Designing a Minibinder for a Phage Tail Protein: A Residue-by-Residue Walk-Through

The target is a phage tail protein from a bacterial source, and the site considered here asks for several kinds of chemistry at once. One end is strongly acidic, with aspartates and a glutamate crowded into neighbouring loops. Toward the middle sit greasy side chains, including a methionine, a valine and isoleucines. At the other end an arginine stands beside small polar residues. A binder has to answer negative charge, cover the greasy patch and satisfy the polar groups, largely from one long helix.

Target sequence, of which this may be one domain: MSKLDVKMNKAASKLSVQMNGTIDEDVDFSQFDLSGNQAIEMELAGVKSINSCGIREWIKWMGTAGAADITFANCPKVIVDQINMVDGFLPSSAKVSSFYVPYYNDDSGAEKNVLFRYGTEFKEGSVTPPEAVKDEDGNDMEMDVIESKYFKFIKK

Starting binder, a minibinder of 88 residues: SRRYRRELRLLRDYLFEEANAKAYQFVDEVERNGGEFDEDSRQEFEVETERNLKSFDYDQNDEDIKEIMLEVQERYKEILDEVFDANQ

This is the structural model for those sequences.
Amino acid sequence: MSKLDVKMNKAASKLSVQMNGTIDEDVDFSQFDLSGNQAIEMELAGVKSINSCGIREWIKWMGTAGAADITFANCPKVIVDQINMVDGFLPSSAKVSSFYVPYYNDDSGAEKNVLFRYGTEFKEGSVTPPEAVKDEDGNDMEMDVIESKYFKFIKK
Amino acid sequence: SRRYRRELRLLRDYLFEEANAKAYQFVDEVERNGGEFDEDSRQEFEVETERNLKSFDYDQNDEDIKEIMLEVQERYKEILDEVFDANQ
């Protein structure tokens, strides 16, 4: 049994897909039909992990969408890494509407995932991080990623 | 320092994720080629890892960096061994 829960909701010619769990060799994407849609929104916040076999199955599945306008939304770090590292993980015609950036405070050990949205924290060729991200004690937090690598898909 | 140790952690985590992503390429190539390795893809992993080290402005002779590189290379081999040996 796959440890991935997929919910699909179709209204007119738009398909919304929400995912929770793990993408690996046990997933069977053939049961989730992407064809016949003008637009597809992939809601990815709940994806916890993806391995090499899962990447392969993902790319095959994305290829079944045809000419649909595909958007990846609320991409967690595990997905952003694949977008940056794996050609074709994000289809060439698709776009990212939002993604998470992990932040960390070295002194307190606090961790926070901050959502970056198209038109606010990023757009084609540029990233404008929030002016300040603070932990619960009011201390500044720093991005817990290698910025040049993590934002590569934006600055191509 | 604390900042240096954090930078080492970020580098190791990035390279481990890269190894996982690159292993997908080899799994896919092995399937397409009937079990043959693509020499260019193997060498690309080594070159890209070295380039990533330079992007962090680290001394390549640093013992901590050398240890990270050995861990990453071992992880990459483990992934390939699990896929190929179990199927061959």

Structures and outcomes alike are computed, not measured: each change in predicted binding reflects how a structure prediction model scores that variant's interface. Whether any of these proteins binds in reality is unknown.

In the starting model, the binder's first helix does most of the work. Its Arg2, Arg6 and Arg9 face the target's acidic loops, forming salt bridges with Asp107, Glu142 and Asp144. Leu10 and Tyr14 cover the region around the target's Ile146, and Tyr14 also reaches Met85 and Lys149. Farther along, binder Asn20 hydrogen-bonds to target Ser52, and binder Glu31 pairs with target Arg56. Each design below changes one or two binder residues in the best design so far, which at first is the starting binder.

Design 1. The replacement is tyrosine 24 to lysine, on the first helix. It comes out far behind in the prediction, so the starting binder remains the best design so far. Tyr24 rests against the target's Ser52, in a neighbourhood that also holds Ile55, Ile59 and Val86. With lysine there, the model no longer settles on a dependable placement for the binder, so no new contacts can be read. A likely reason is that a flexible, charged chain is a poor substitute for an aromatic ring beside greasy residues.

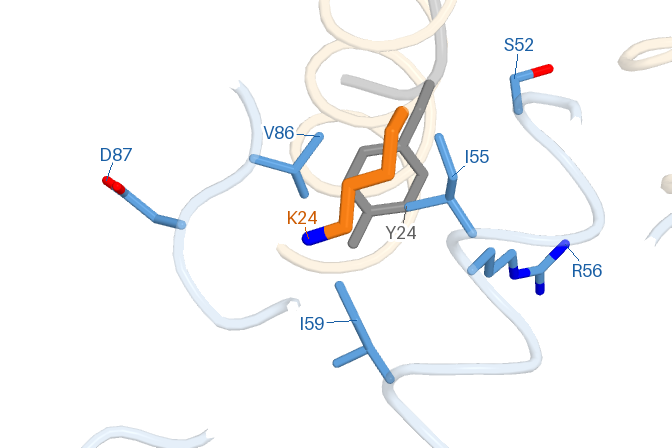
Tyrosine 24 to lysine, with the old side chain in gray, the new one in orange and target residues Ser52, Ile55, Arg56, Ile59, Val86 and Asp87 in blue. Dashes in these pictures mark polar contacts in a single prediction; the text follows the consensus of the predictions, so the two can differ.

Design 2. The same position is changed again, this time tyrosine 24 to tryptophan. In the prediction it comes out level with the starting binder, which is kept. Trp24 lies against the target's Ser52, just as Tyr24 does. Both side chains are large and aromatic, which probably explains why one can stand in for the other.

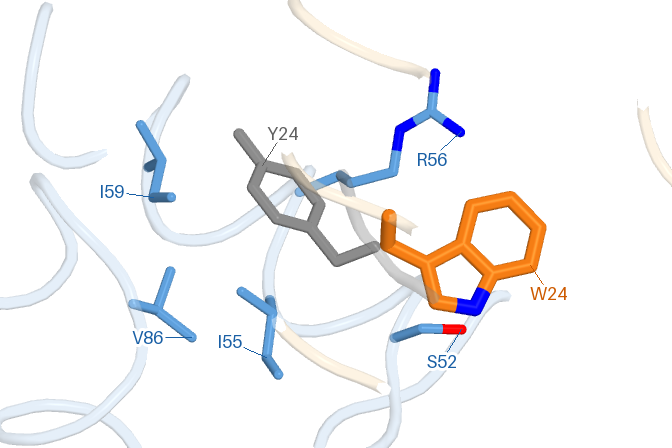
Tyrosine 24 to tryptophan, shown with target residues Ser52, Ile55, Arg56, Ile59 and Val86.

Design 3. Here glutamate 17 becomes arginine, in the middle of the first helix. The result is level in the prediction, and the starting binder is still the one to build on. Glu17 touches the target's Met85 but sits near Asp81, which carries the same negative charge. Arg17 keeps the Met85 contact and forms a salt bridge with Asp81, yet its positive charge now lies close to the target's Lys77. One repulsion may simply have been exchanged for another. Elsewhere, binder Arg6 gains a hydrogen bond to target Tyr104 and binder Gln25 a contact with target Val86, without a visible benefit overall.

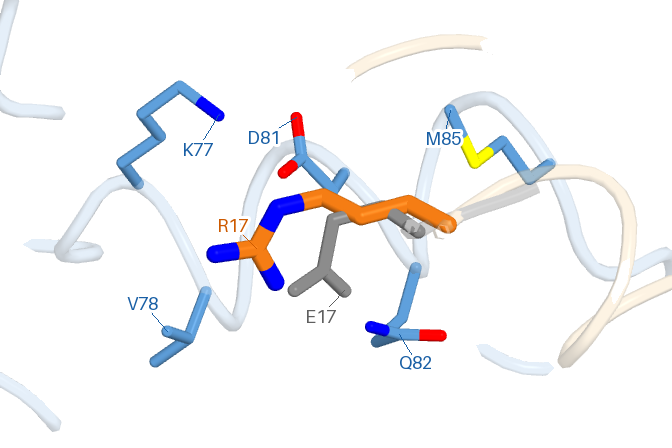
Glutamate 17 to arginine, shown with target residues Lys77, Val78, Asp81, Gln82 and Met85.

Design 4. Two replacements are made together: arginine 2 to lysine, near the start of the first helix, and glutamine 25 to tyrosine, farther along it. The pair comes out ahead in the prediction, and both are carried forward. Arg2 contacts the target's Asp106, hydrogen-bonds to that residue's backbone and forms a salt bridge with Asp107. Lys2 keeps the contact and the salt bridge but not the hydrogen bond. Gln25 has no lasting contact with the target, whereas Tyr25 lies against Val86 and hydrogen-bonds to the backbone of Asp87. The new contacts at 25 are a plausible source of the gain, but the two changes are not separated here.

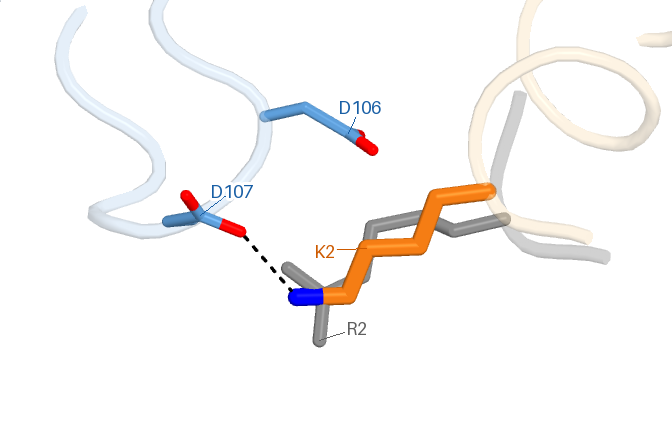
Arginine 2 to lysine, shown with target residues Asp106 and Asp107.

Design 5. Position 17 returns, now as glutamate 17 to alanine. This comes out ahead in the prediction, and Ala17 joins Lys2 and Tyr25 in the best design so far. Glu17 touches the target's Asp81 and Met85 and hydrogen-bonds to Gln82, but its charge matches that of Asp81. Ala17 gives up the hydrogen bond and keeps both contacts. Removing the like charge, without adding a new one near Lys77, is a reasonable explanation. Nearby, binder Asn20 gains a contact with target Asn51 and a hydrogen bond to the backbone of Ser52, while binder Tyr24 loses its contact with Ser52.

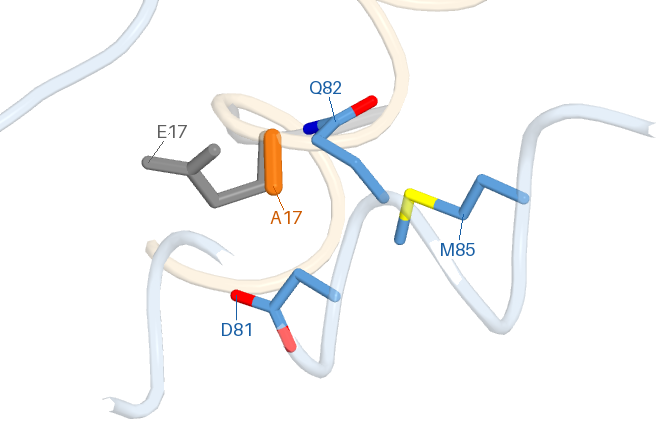
Glutamate 17 to alanine, shown with target residues Asp81, Gln82 and Met85.

Design 6. Arginine 6 to glutamate reverses a charge at the acidic end of the site. It comes out far behind in the prediction and is dropped. Arg6 is a hub: it lies against the target's Tyr104 and Asp106, forms salt bridges with Asp106, Glu142 and Asp144, and hydrogen-bonds to the backbone of Met143. Glu6 keeps only the contact with Tyr104. Placing a negative side chain among negative target residues probably replaces attraction with repulsion. Binder Asn20 also loses its contacts with target Asn51 and the Ser52 backbone.

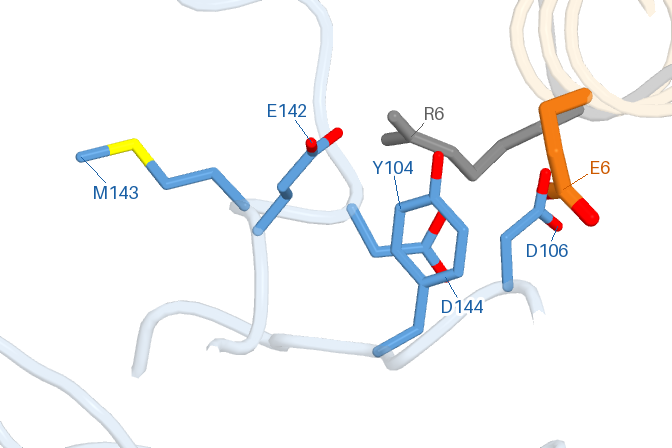
Arginine 6 to glutamate, shown with target residues Tyr104, Asp106, Glu142, Met143 and Asp144.

Design 7. Two first-helix positions change together, tyrosine 14 to glycine and alanine 17 to tyrosine. The pair comes out far behind in the prediction, so neither is kept. Tyr14 covers the target's Met85, Ile146 and Lys149, while Ala17 sits against Asp81 and Met85. The model gives no trustworthy placement for the changed binder, so the new side chains cannot be assigned contacts. Losing the broad tyrosine at 14 could well hurt, as could forcing bulk in at 17, and this design cannot tell the two apart.

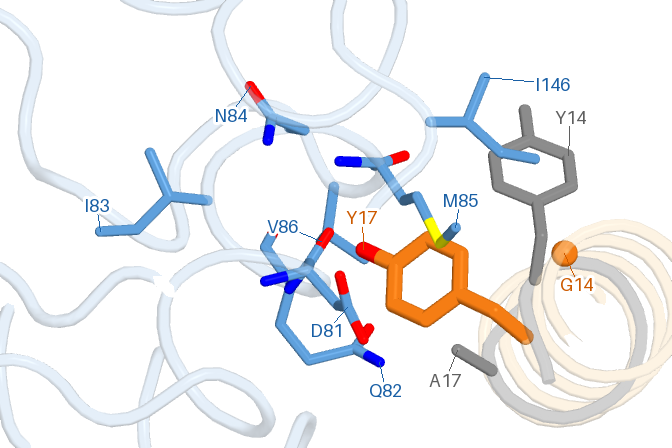
Tyrosine 14 to glycine and alanine 17 to tyrosine, with the variant laid onto the earlier design's pose, near target residues Asp81, Gln82, Ile83, Asn84, Met85, Val86 and Ile146.

Design 8. Arginine 6 to leucine is combined with glutamate 31 to leucine, at the far end of the same helix. Together they come out behind in the prediction, and the best design so far is unchanged. Leu6 makes only slight contact with the target's Tyr104, Glu142 and Asp144, without Arg6's salt bridges or its hydrogen bond. Leu31 still lies against target Arg56 but cannot form the salt bridge that Glu31 makes. Each replacement trades a charge matched to the target for a greasy side chain, a likely cost, though its division between the two is unknown. Binder Tyr24 regains its contact with Ser52, and Asn20 loses its contacts with Asn51 and the Ser52 backbone.

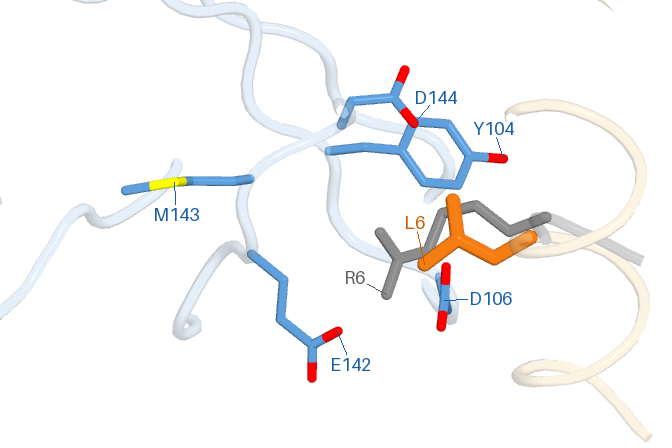
Arginine 6 to leucine, shown with target residues Tyr104, Asp106, Glu142, Met143 and Asp144.

Design 9. Arginine 6 to phenylalanine tests that position alone. The prediction places it behind, though not as far as glutamate at the same position, and Arg6 is retained. Phe6 lies against the target's Tyr104, but the salt bridges to Asp106, Glu142 and Asp144 are gone, along with the hydrogen bond to the Met143 backbone. An uncharged ring can meet the tyrosine but probably cannot answer the acids around it. Binder Arg9 and Tyr24 gain contacts with target Tyr104 and Ser52, while smaller contacts made by binder Lys2, Asn20 and Ala86 disappear.

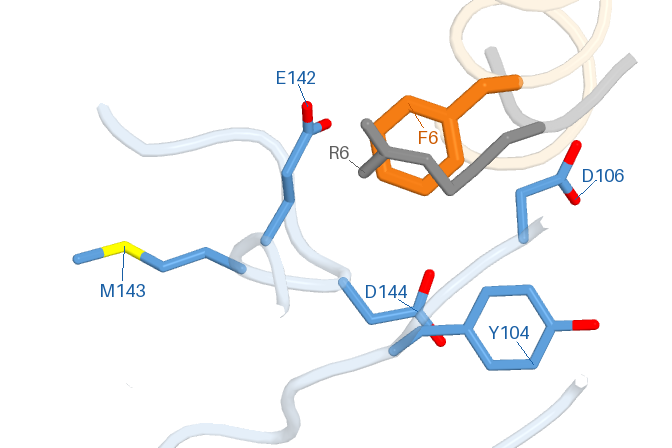
Arginine 6 to phenylalanine, shown with target residues Tyr104, Asp106, Glu142, Met143 and Asp144.

Design 10. Lysine 2 to glutamine removes a positive charge from the outer edge of the acidic patch. It comes out level in the prediction, and Lys2 is kept. Lys2 touches the target's Asp106 and forms a salt bridge with Asp107; Gln2 retains only the first of these. Binder Ala86 also loses its contact with target Glu25. The charge at position 2 seems to matter little, perhaps because other binder arginines already serve the acidic loops.

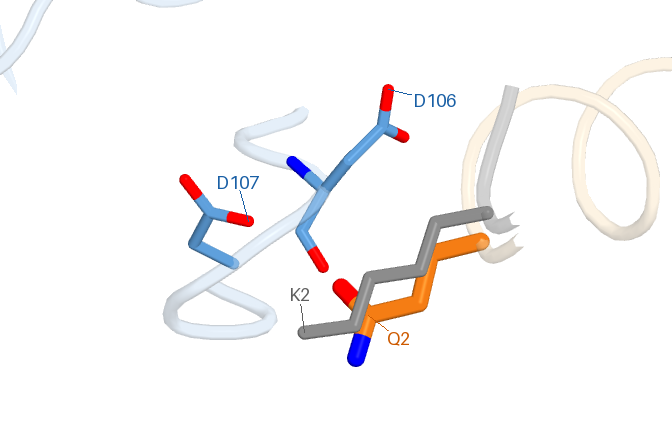
Lysine 2 to glutamine, shown with target residues Asp106 and Asp107.

Design 11. Valine 27 to isoleucine makes a side chain slightly larger, toward the far end of the first helix. It comes out ahead in the prediction, and Ile27 is carried forward with Lys2, Ala17 and Tyr25. Val27 makes only glancing contact with the target's Arg56, while Ile27 rests against Ser52, Cys53 and Arg56. The extra greasy bulk probably fills space that valine leaves open. The backbone of binder Ala17 also gains a hydrogen bond to target Gln82, and binder Asn87 one to Arg56, while Asn20 loses its bond to the Ser52 backbone.

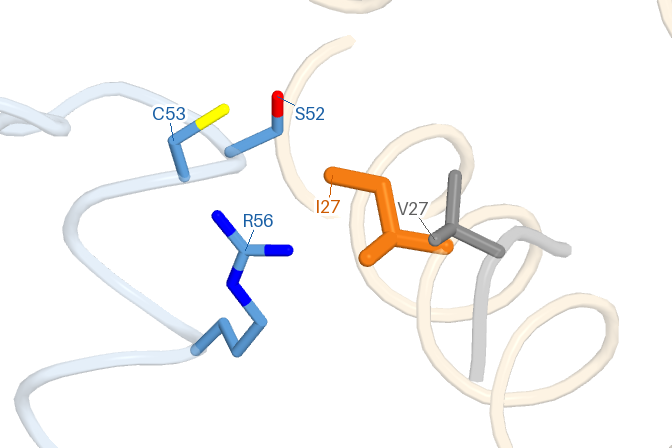
Valine 27 to isoleucine, shown with target residues Ser52, Cys53 and Arg56.

Design 12. Asparagine 20 to aspartate adds a negative charge with little change in size. It comes out level in the prediction, and Asn20 stays. Both side chains lie against the target's Asn51. Binder Arg6 loses its contact with target Asp106 in this model. The similar size and polarity of the two side chains may be why the exchange makes so little difference.

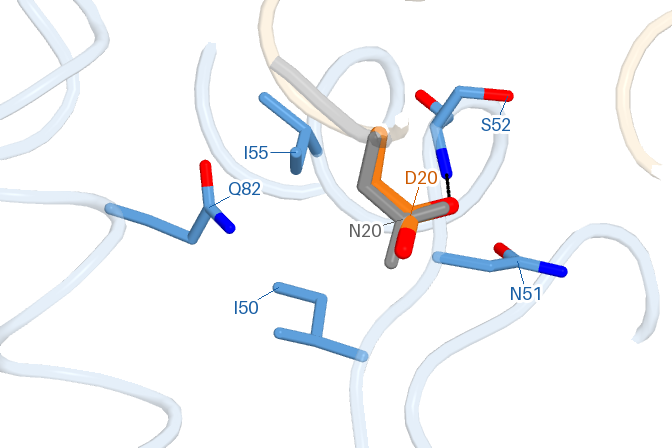
Asparagine 20 to aspartate, shown with target residues Ile50, Asn51, Ser52, Ile55 and Gln82.

Design 13. Tyrosine 76 to histidine falls on the binder's third helix. The prediction puts it level, and Tyr76 is kept. Neither side chain has a lasting contact with the target, so a small effect is unsurprising. The one recorded difference is elsewhere: the backbone of binder Ala17 loses its hydrogen bond to target Gln82.

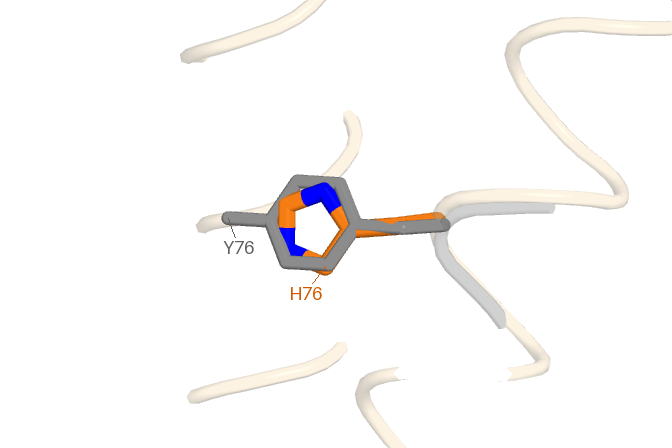
Tyrosine 76 to histidine, with no target residue close enough to be drawn.

Design 14. Alanine 23 to phenylalanine and tyrosine 25 to methionine are introduced together on the first helix. The pair comes out level in the prediction and is not adopted. Phe23, despite its size, makes no more than the slight contact with target Ser52 that Ala23 makes. Met25 gives up Tyr25's contact with Val86 and its hydrogen bond to the Asp87 backbone, for a faint touch on Met85. Meanwhile binder Asn20 gains hydrogen bonds to Ser52 through both its backbone and its side chain. Those gains may offset the losses at 25, but with two replacements the balance remains uncertain.

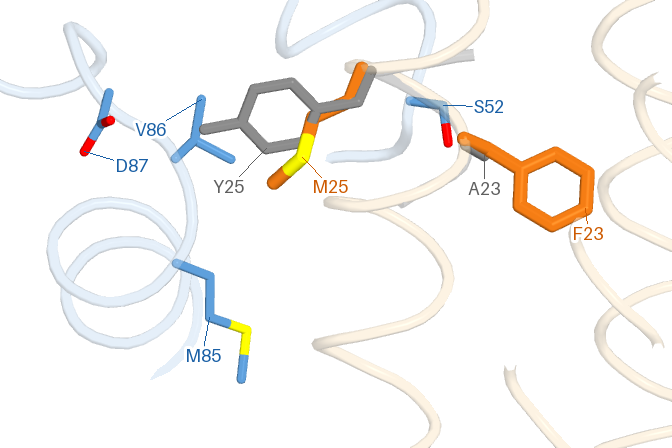
Tyrosine 25 to methionine and alanine 23 to phenylalanine, shown with target residues Ser52, Met85, Val86 and Asp87.

Design 15. Asparagine 20 to aspartate appears again, now with arginine 51 to glutamate on the second helix. The two come out level in the prediction, and neither is kept. Asp20 lies against the target's Asn51, as Asn20 does, and adds a hydrogen bond to the Ser52 backbone. Position 51 has no lasting target contact with either residue, which fits the absence of a clear effect even though its charge is reversed. Binder Lys2 gains a salt bridge with target Asp107, while Arg6 loses its contact with Asp106.

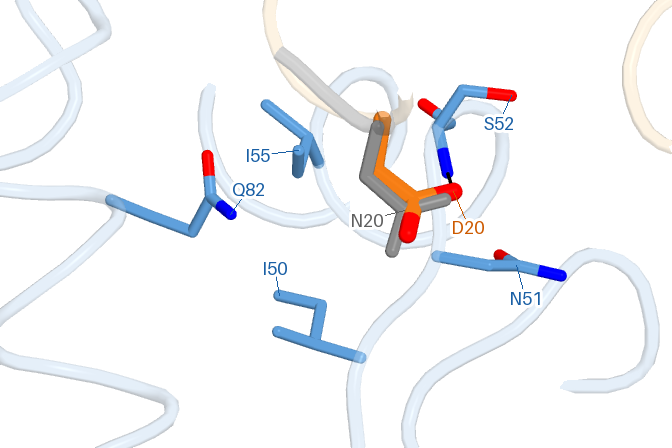
Asparagine 20 to aspartate, shown with target residues Ile50, Asn51, Ser52, Ile55 and Gln82.

Design 16. Isoleucine 27 to valine is paired with glutamate 82 to proline, on the third helix. The combination comes out far behind in the prediction and is rejected. Val27 retreats to a slight contact with target Arg56, losing Ile27's contacts with Ser52 and Cys53. Glu82 only grazes target Asn51, and Pro82 has no lasting contact. Proline commonly disrupts helices, so it may account for much of the drop, but the pair does not prove it. Binder Arg6 also loses its contacts with Tyr104 and Asp106 and its salt bridge to Asp106, while Lys2, Arg9 and Asn20 pick up new polar links.

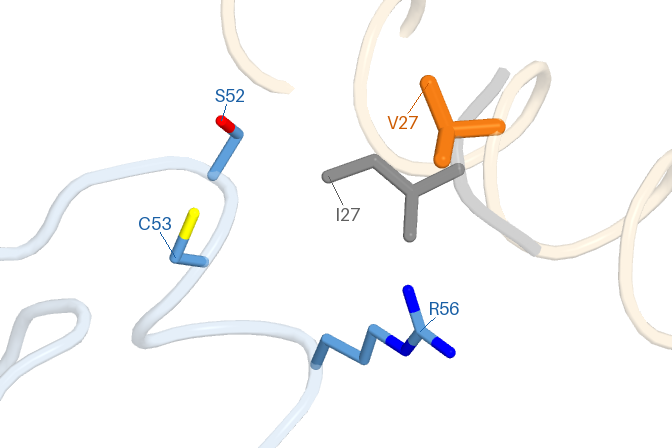
Isoleucine 27 to valine, shown with target residues Ser52, Cys53 and Arg56.

Design 17. Serine 41 to threonine is a small change on the second helix. It comes out level in the prediction, and Ser41 is kept. Neither residue has a lasting contact with the target, and no other contact shifts. A modest change in size away from the interface gives the model little to respond to.

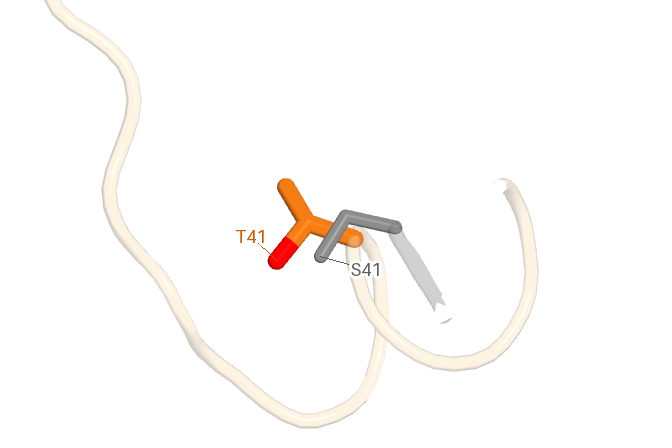
Serine 41 to threonine, with no target residue close enough to be drawn.

The overall best is therefore design 11, which carries Lys2, Ala17, Tyr25 and Ile27. It comes out far ahead of the starting binder in the prediction, and its modelled interface is a confident one.

Final binder sequence: SKRYRRELRLLRDYLFAEANAKAYYFIDEVERNGGEFDEDSRQEFEVETERNLKSFDYDQNDEDIKEIMLEVQERYKEILDEVFDANQ

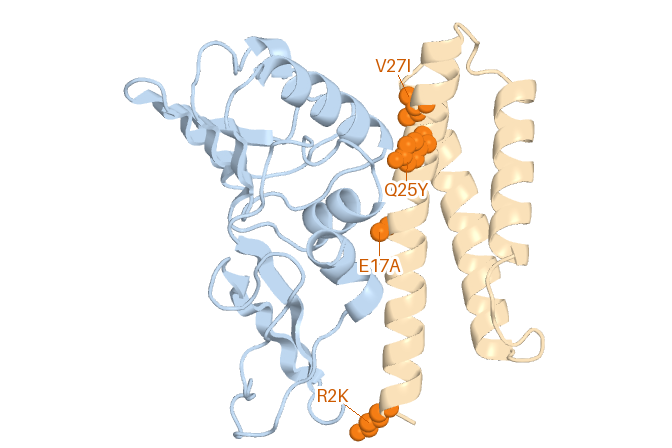
The whole final complex, with the target in pale blue, the binder in pale orange and the side chains that differ from the start as orange spheres.

What does this target want from a binder? At its acidic loops, the predictions favor a positive charge, above all arginine at binder position 6. Phenylalanine there comes out behind and glutamate far behind; leucine also falls behind, though alongside a change at 31. Arg9 pairs with target Asp144 in the model but is never varied. Position 2 is more forgiving, since lysine and glutamine come out level.

Over the greasy middle, the predictions favor a large aromatic side chain at 24, where tyrosine and tryptophan are level and lysine is far behind. Position 17, close to target Asp81, does best with small, neutral alanine; glutamate falls behind it, and arginine is no better than glutamate. Tyrosine at 17 remains unresolved because it was tried only with the loss of Tyr14, whose own broad contacts make it sensible to keep. Tyrosine at 25 arrived in a favorable pair, yet methionine in another pair came out level, so its value is still open.

Toward target Arg56, isoleucine at 27 is favored over valine, and Glu31 offers a matching charge, although its worth was never isolated. At 20, asparagine and aspartate serve about equally well.

The predictions advise against putting negative charge among the target's acids, or a flexible charged chain where an aromatic ring belongs. Proline in the third helix deserves caution, though it was tested only alongside another change. The replacements tried at positions 41, 51 and 76, away from the interface, bring no clear gain, so effort is better spent on the first helix.